Biochemist: The target is FrmR, a formaldehyde-responsive transcriptional repressor: MPYNDREKKQALTRVRRIKGQVAALEQALDEGTECGVILHQLAAVRGAVNGLMAVVLESYLREEFPDNETRTNSQRKSIDETISIVRSYLR

The starting binder is a nanobody, numbered sequentially rather than by an antibody scheme: QLQLVESGGGLVQAGGSLRLSCTASGSYDEMGWFRQGPGKEREFVASINVPLGPVYYVDSVKGRFTISRDNAKNTLYLQMNSLKSEDTAVYYCAAFVLRGNFEEGHWGKGTRVTVSS

Where does it sit?

Structural biologist: On a mostly helical surface, where small target residues such as Gly20, Ala24 and Ala44 lie among basic ones such as Arg17, Lys19 and Arg46. The nanobody uses its three binding loops, CDR1 to CDR3, and part of its framework. All structures and binding effects here are predictions, and none is a measurement.

Biochemist: In CDR3, Phe102 rests against target Asn50, Gly51, Ala54 and Leu90. Would Phe102Val make a stronger or weaker candidate?

Structural biologist: Weaker, by prediction, so Phe102 stays. The variant has no reliable modelled placement, leaving no contacts to explain why.

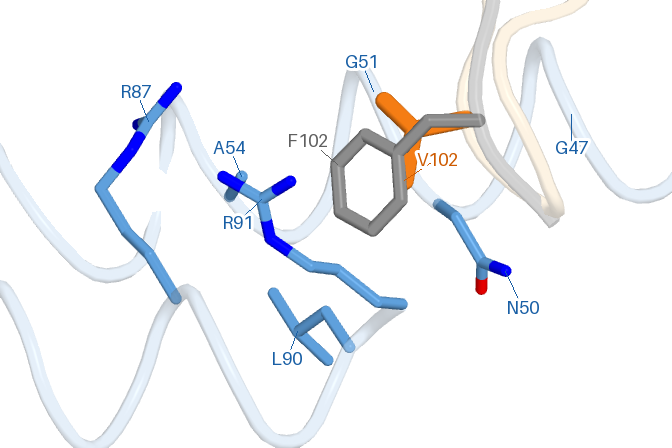
Phe102Val near target Asn50, Gly51 and Leu90, with the old side chain gray, the new one orange and target residues blue. Throughout, dashed lines are the polar contacts of just the one model drawn; the discussion ignores those that don't recur across predictions.

Biochemist: In CDR2, Asn49 hydrogen-bonds to target Gln41. Should we expect Asn49Val to improve the binder?

Structural biologist: Yes, improvement is expected, and this becomes the running best. Valine still touches Gln41 without the bond, perhaps because a compact nonpolar group suits this spot and is easier to bury than an amide.

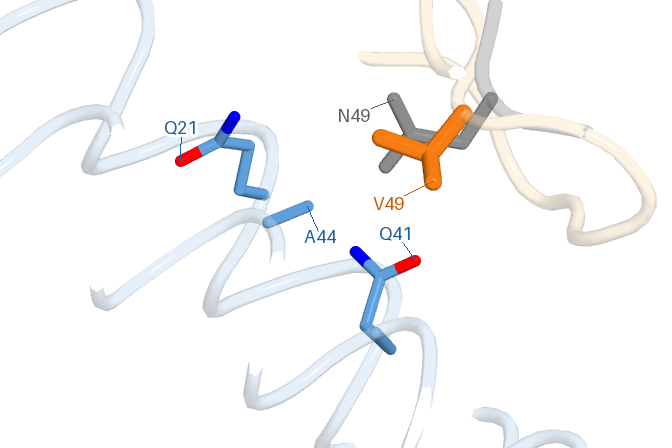
Asn49Val near target Gln21, Gln41 and Ala44.

Biochemist: Just past CDR2, Tyr56 lies against target Lys19 and Gly20. Which way does affinity move with Tyr56Ala?

Structural biologist: Predicted affinity stays put, so we keep tyrosine. Alanine retains only the Gly20 contact, but binder Asp59 gains a salt bridge to Lys19, which may compensate.

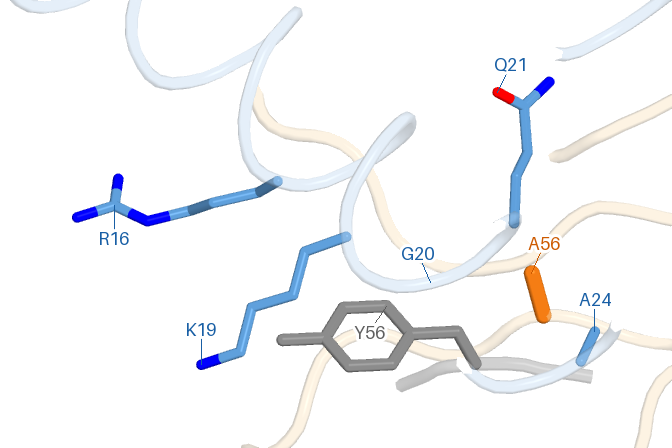
Tyr56Ala near target Lys19 and Gly20.

Biochemist: Val50 in CDR2 makes a backbone hydrogen bond to target His40. Is Val50Leu stronger or weaker?

Structural biologist: Much weaker, the prediction says. Leucine only grazes target Gln41 and Ala44, and the bond disappears. The longer side chain may displace the loop.

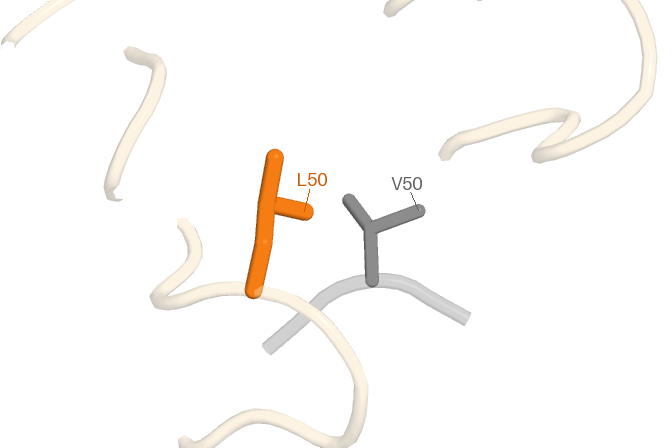
Val50Leu, with no target residue close enough to draw.

Biochemist: Asn101 in CDR3 hydrogen-bonds to target Arg46, Asn50 and the backbone of Arg91. Should Asn101Gly help?

Structural biologist: No, expect a steep decline. Only its backbone bond to Asn50 survives. Losing the amide probably removes an anchor, and glycine may also loosen the loop.

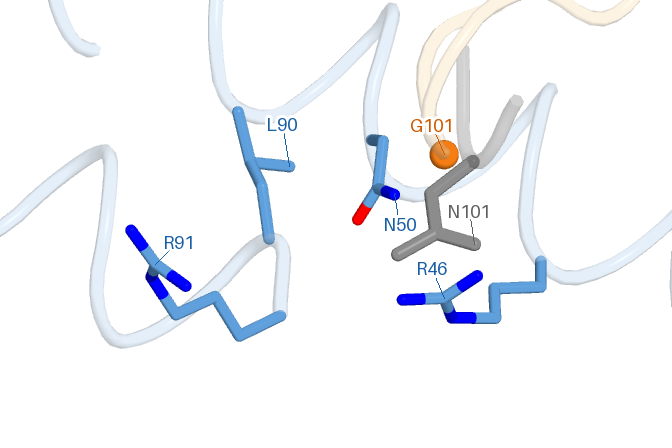
Asn101Gly near target Arg46, Asn50 and Arg91.

Biochemist: Pro54 in CDR2 touches target Ala24 and Gln27. Where does Pro54Ser take affinity?

Structural biologist: Upward, as computed, so it joins Val49 in the running best. Serine keeps the Ala24 contact and hydrogen-bonds to Gln27, while binder Val49 shifts onto Ala24. A small hydroxyl plausibly suits that polar neighbour, although two hydrogen bonds elsewhere are lost.

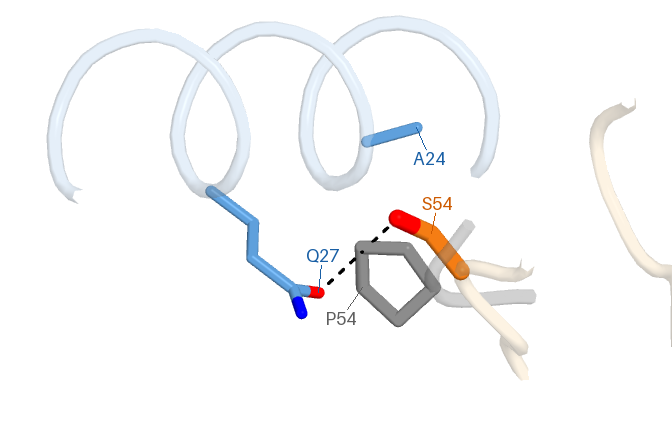
Pro54Ser near target Ala24 and Gln27.

Biochemist: Gly105, late in CDR3, has no lasting target contact. Would Gly105Asp be stronger or weaker?

Structural biologist: Far weaker, by prediction. Aspartate merely brushes target Arg14, which doesn't explain the drop. The loop may need glycine's backbone freedom.

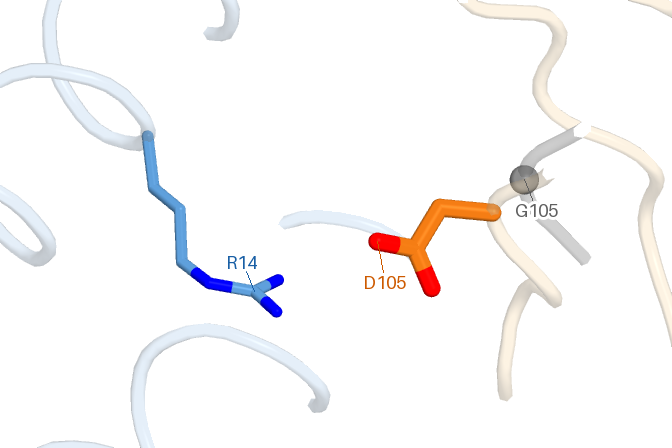
Gly105Asp near target Arg14.

Biochemist: Binder Phe102 now touches just target Asn50. Should we expect a gain from Phe102Met?

Structural biologist: No, expect no meaningful change, and Phe102 remains. Methionine reaches target Asn50, Gly51 and Leu90, so a flexible nonpolar chain can apparently stand in for the ring.

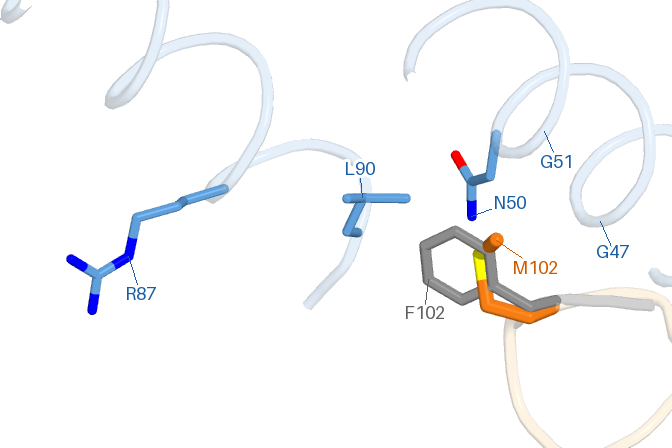
Phe102Met near target Asn50, Gly51 and Leu90.

Biochemist: Glu30 in CDR1 forms a salt bridge with target Arg17 and a hydrogen bond with Gln21, while Leu98 in CDR3 touches target Ala43. Which way does affinity go with Glu30Gln/Leu98Arg?

Structural biologist: Upward in the prediction, and both swaps enter the running best. Gln30 hydrogen-bonds to the side chain and backbone of Arg17 and lies against Gln21. Arg98 spans target Ala43 and Ala44. An amide both donates and accepts hydrogen bonds, which may offset the lost salt bridge, but neither swap can be credited alone.

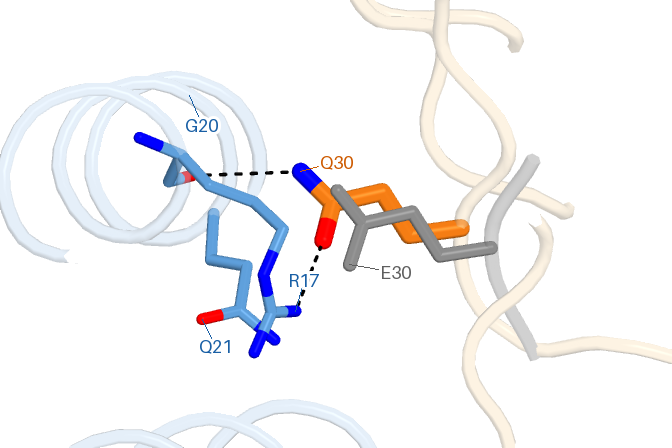
Glu30Gln near target Arg17, Gly20 and Gln21.

Biochemist: Phe96, early in CDR3, leans on target Arg17. Is Phe96Leu a stronger or weaker candidate?

Structural biologist: Much weaker, as modelled, with no dependable bound arrangement. A flat ring may support arginine's planar end in a way leucine cannot.

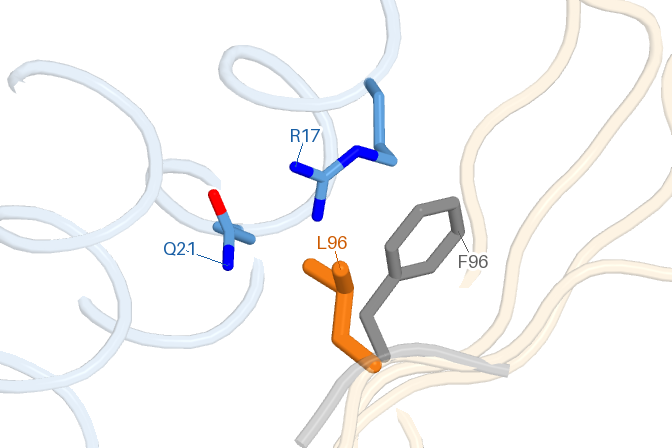
Phe96Leu laid onto the earlier design's pose, near target Arg17 and Gln21.

Biochemist: Binder Phe102 currently contacts target Asn50 and Gln-free glycine at position 51. Should Phe102Tyr improve things?

Structural biologist: No, expect much the same binding, so it isn't adopted. Tyrosine settles against target Arg91 instead, apparently an even trade.

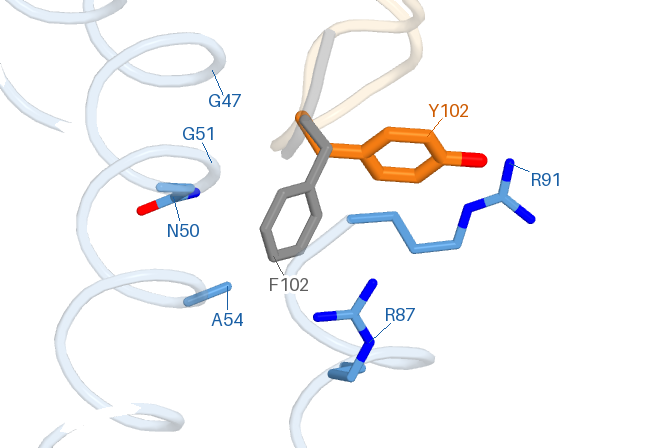
Phe102Tyr near target Asn50, Gly51 and Arg91.

Biochemist: Binder Arg98 covers target Ala43 and Ala44. Where does affinity move with Arg98Asn?

Structural biologist: Nowhere much, by prediction, and Arg98 stays. Asparagine touches both alanines too, suggesting that positive charge is unnecessary here.

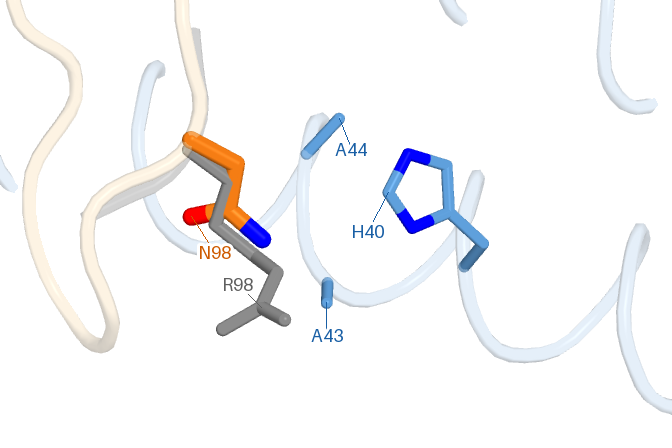
Arg98Asn near target His40, Ala43 and Ala44.

Biochemist: Against those same alanines, would Arg98Tyr be stronger or weaker?

Structural biologist: Weaker is the expectation. Tyrosine keeps both and adds target His40, but contacts elsewhere vanish, including binder Glu103's bond to target Gln21. The rigid ring may nudge the interface out of position.

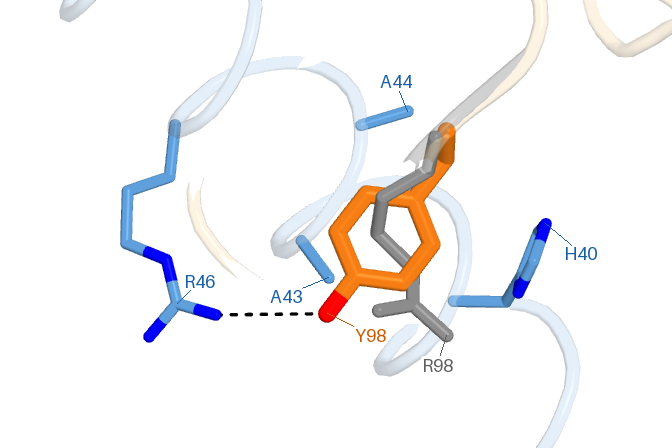
Arg98Tyr near target His40, Ala43 and Ala44.

Biochemist: Ser47, at the base of CDR2, only skims target Gly20. Should we expect Ser47Arg to help?

Structural biologist: No, expect a large decline. No convincing complex emerges. There is probably too little room for arginine against this helix, which is already positively charged.

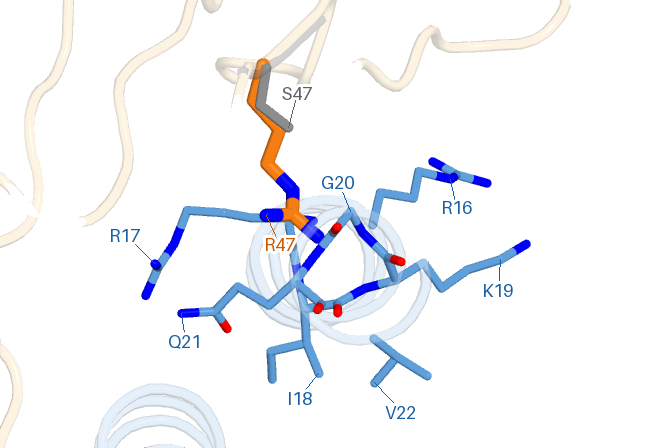
Ser47Arg laid onto the earlier design's pose, near target Arg16, Arg17 and Gly20.

Biochemist: Binder Gln30 hydrogen-bonds to target Arg17, and binder Ser54 to target Gln27. Which direction does Gln30Leu/Ser54Leu send affinity?

Structural biologist: Sharply downward, as computed, and the binder's placement becomes uncertain. Leucine side chains cannot make those bonds, a likely cause, though the two swaps' shares can't be separated.

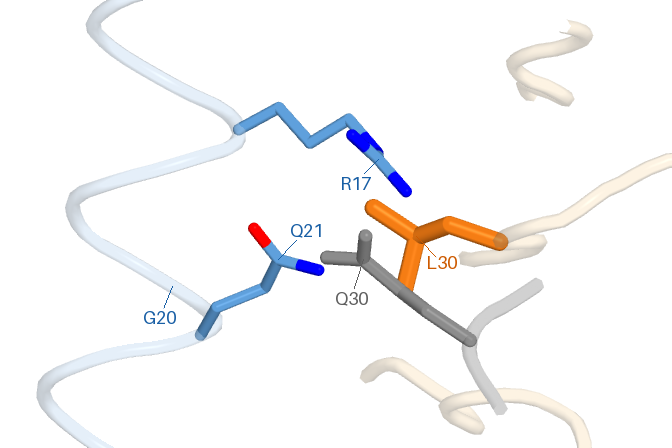
Gln30Leu near target Arg17, Gly20 and Gln21.

Biochemist: Back at binder Phe102, against target Asn50 and Gly51, is Phe102Thr stronger or weaker?

Structural biologist: Neither; it is predicted to be equivalent, so Phe102 stays. Threonine hardly reaches target Gly47, Gly51 and Arg91, so extensive packing here seems dispensable. Size alone therefore can't explain the decline with valine, which comes in a different background.

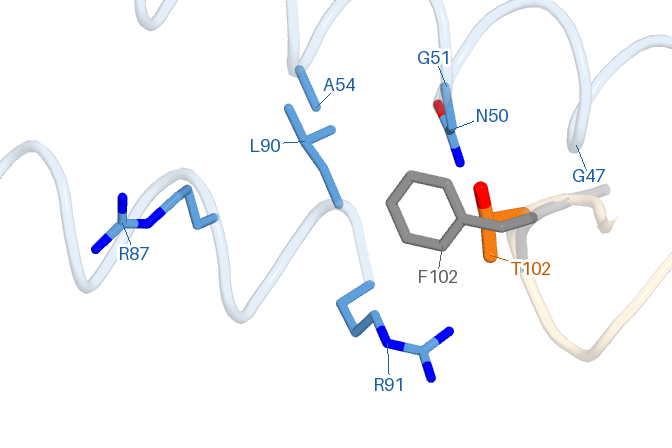
Phe102Thr near target Gly47, Gly51 and Arg91.

Biochemist: Glu103 in CDR3 forms a salt bridge with target Arg17, bonds to Gln21, and touches Gly47 and Ala48. Should Glu103Ala improve the binder?

Structural biologist: No, expect a severe decline, with no trustworthy fit to the target. Alanine offers neither the charge nor the hydrogen bond, so a key attachment is probably lost.

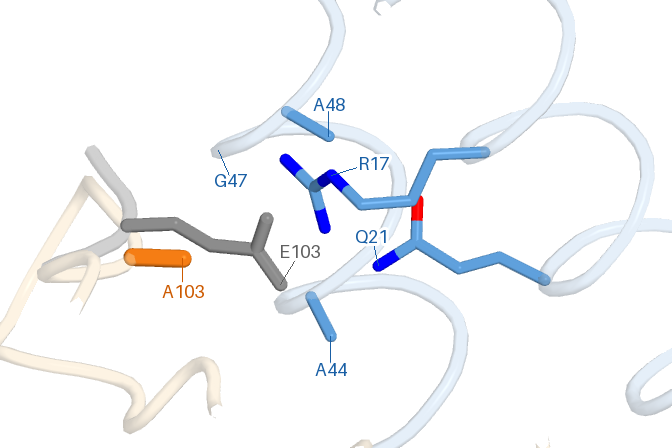
Glu103Ala laid onto the earlier design's pose, near target Arg17, Gln21 and Ala48.

Biochemist: Binder Phe96 still rests on target Arg17. Which way does affinity move with Phe96Arg?

Structural biologist: Far downward in the prediction, again without a credible bound structure. Charge repulsion may contribute, but leucine also fares badly, so the missing ring is the likelier common cause.

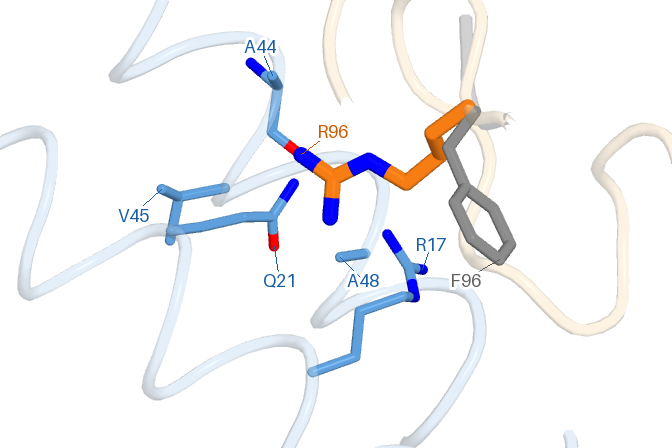
Phe96Arg laid onto the earlier design's pose, near target Arg17 and Gln21.

Biochemist: Which variant ranks highest overall?

Structural biologist: Glu30Gln/Asn49Val/Pro54Ser/Leu98Arg, predicted to bind far better than the start, with moderate confidence in its interface: QLQLVESGGGLVQAGGSLRLSCTASGSYDQMGWFRQGPGKEREFVASIVVPLGSVYYVDSVKGRFTISRDNAKNTLYLQMNSLKSEDTAVYYCAAFVRRGNFEEGHWGKGTRVTVSS

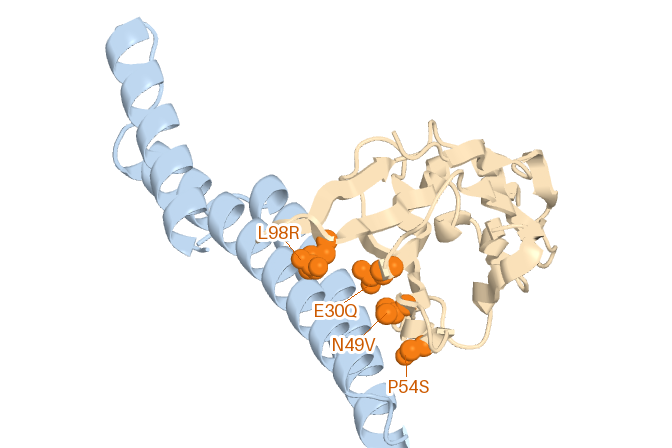
The whole final complex, with the target pale blue, the binder pale orange and side chains that differ from the start as orange spheres.

Biochemist: What does this target want from a binder?

Structural biologist: The predictions favor surrounding target Arg17 with an aromatic ring at binder position 96, a carboxylate at 103 and probably a hydrogen-bonding side chain at 30. They also favor an amide at 101 facing target Arg46, a compact nonpolar residue at 49, and a small hydroxyl at 54 beside target Gln27.

Other binder positions are more forgiving: 56 accepts alanine, 98 takes arginine or asparagine, and 102 takes phenylalanine, methionine, tyrosine or threonine. The predictions argue against tyrosine at 98, valine at 102, and leucines at 30 and 54 together. They also warn against enlarging binder Ser47, Val50 or Gly105, where sparse contact with the target does not mean freedom to substitute.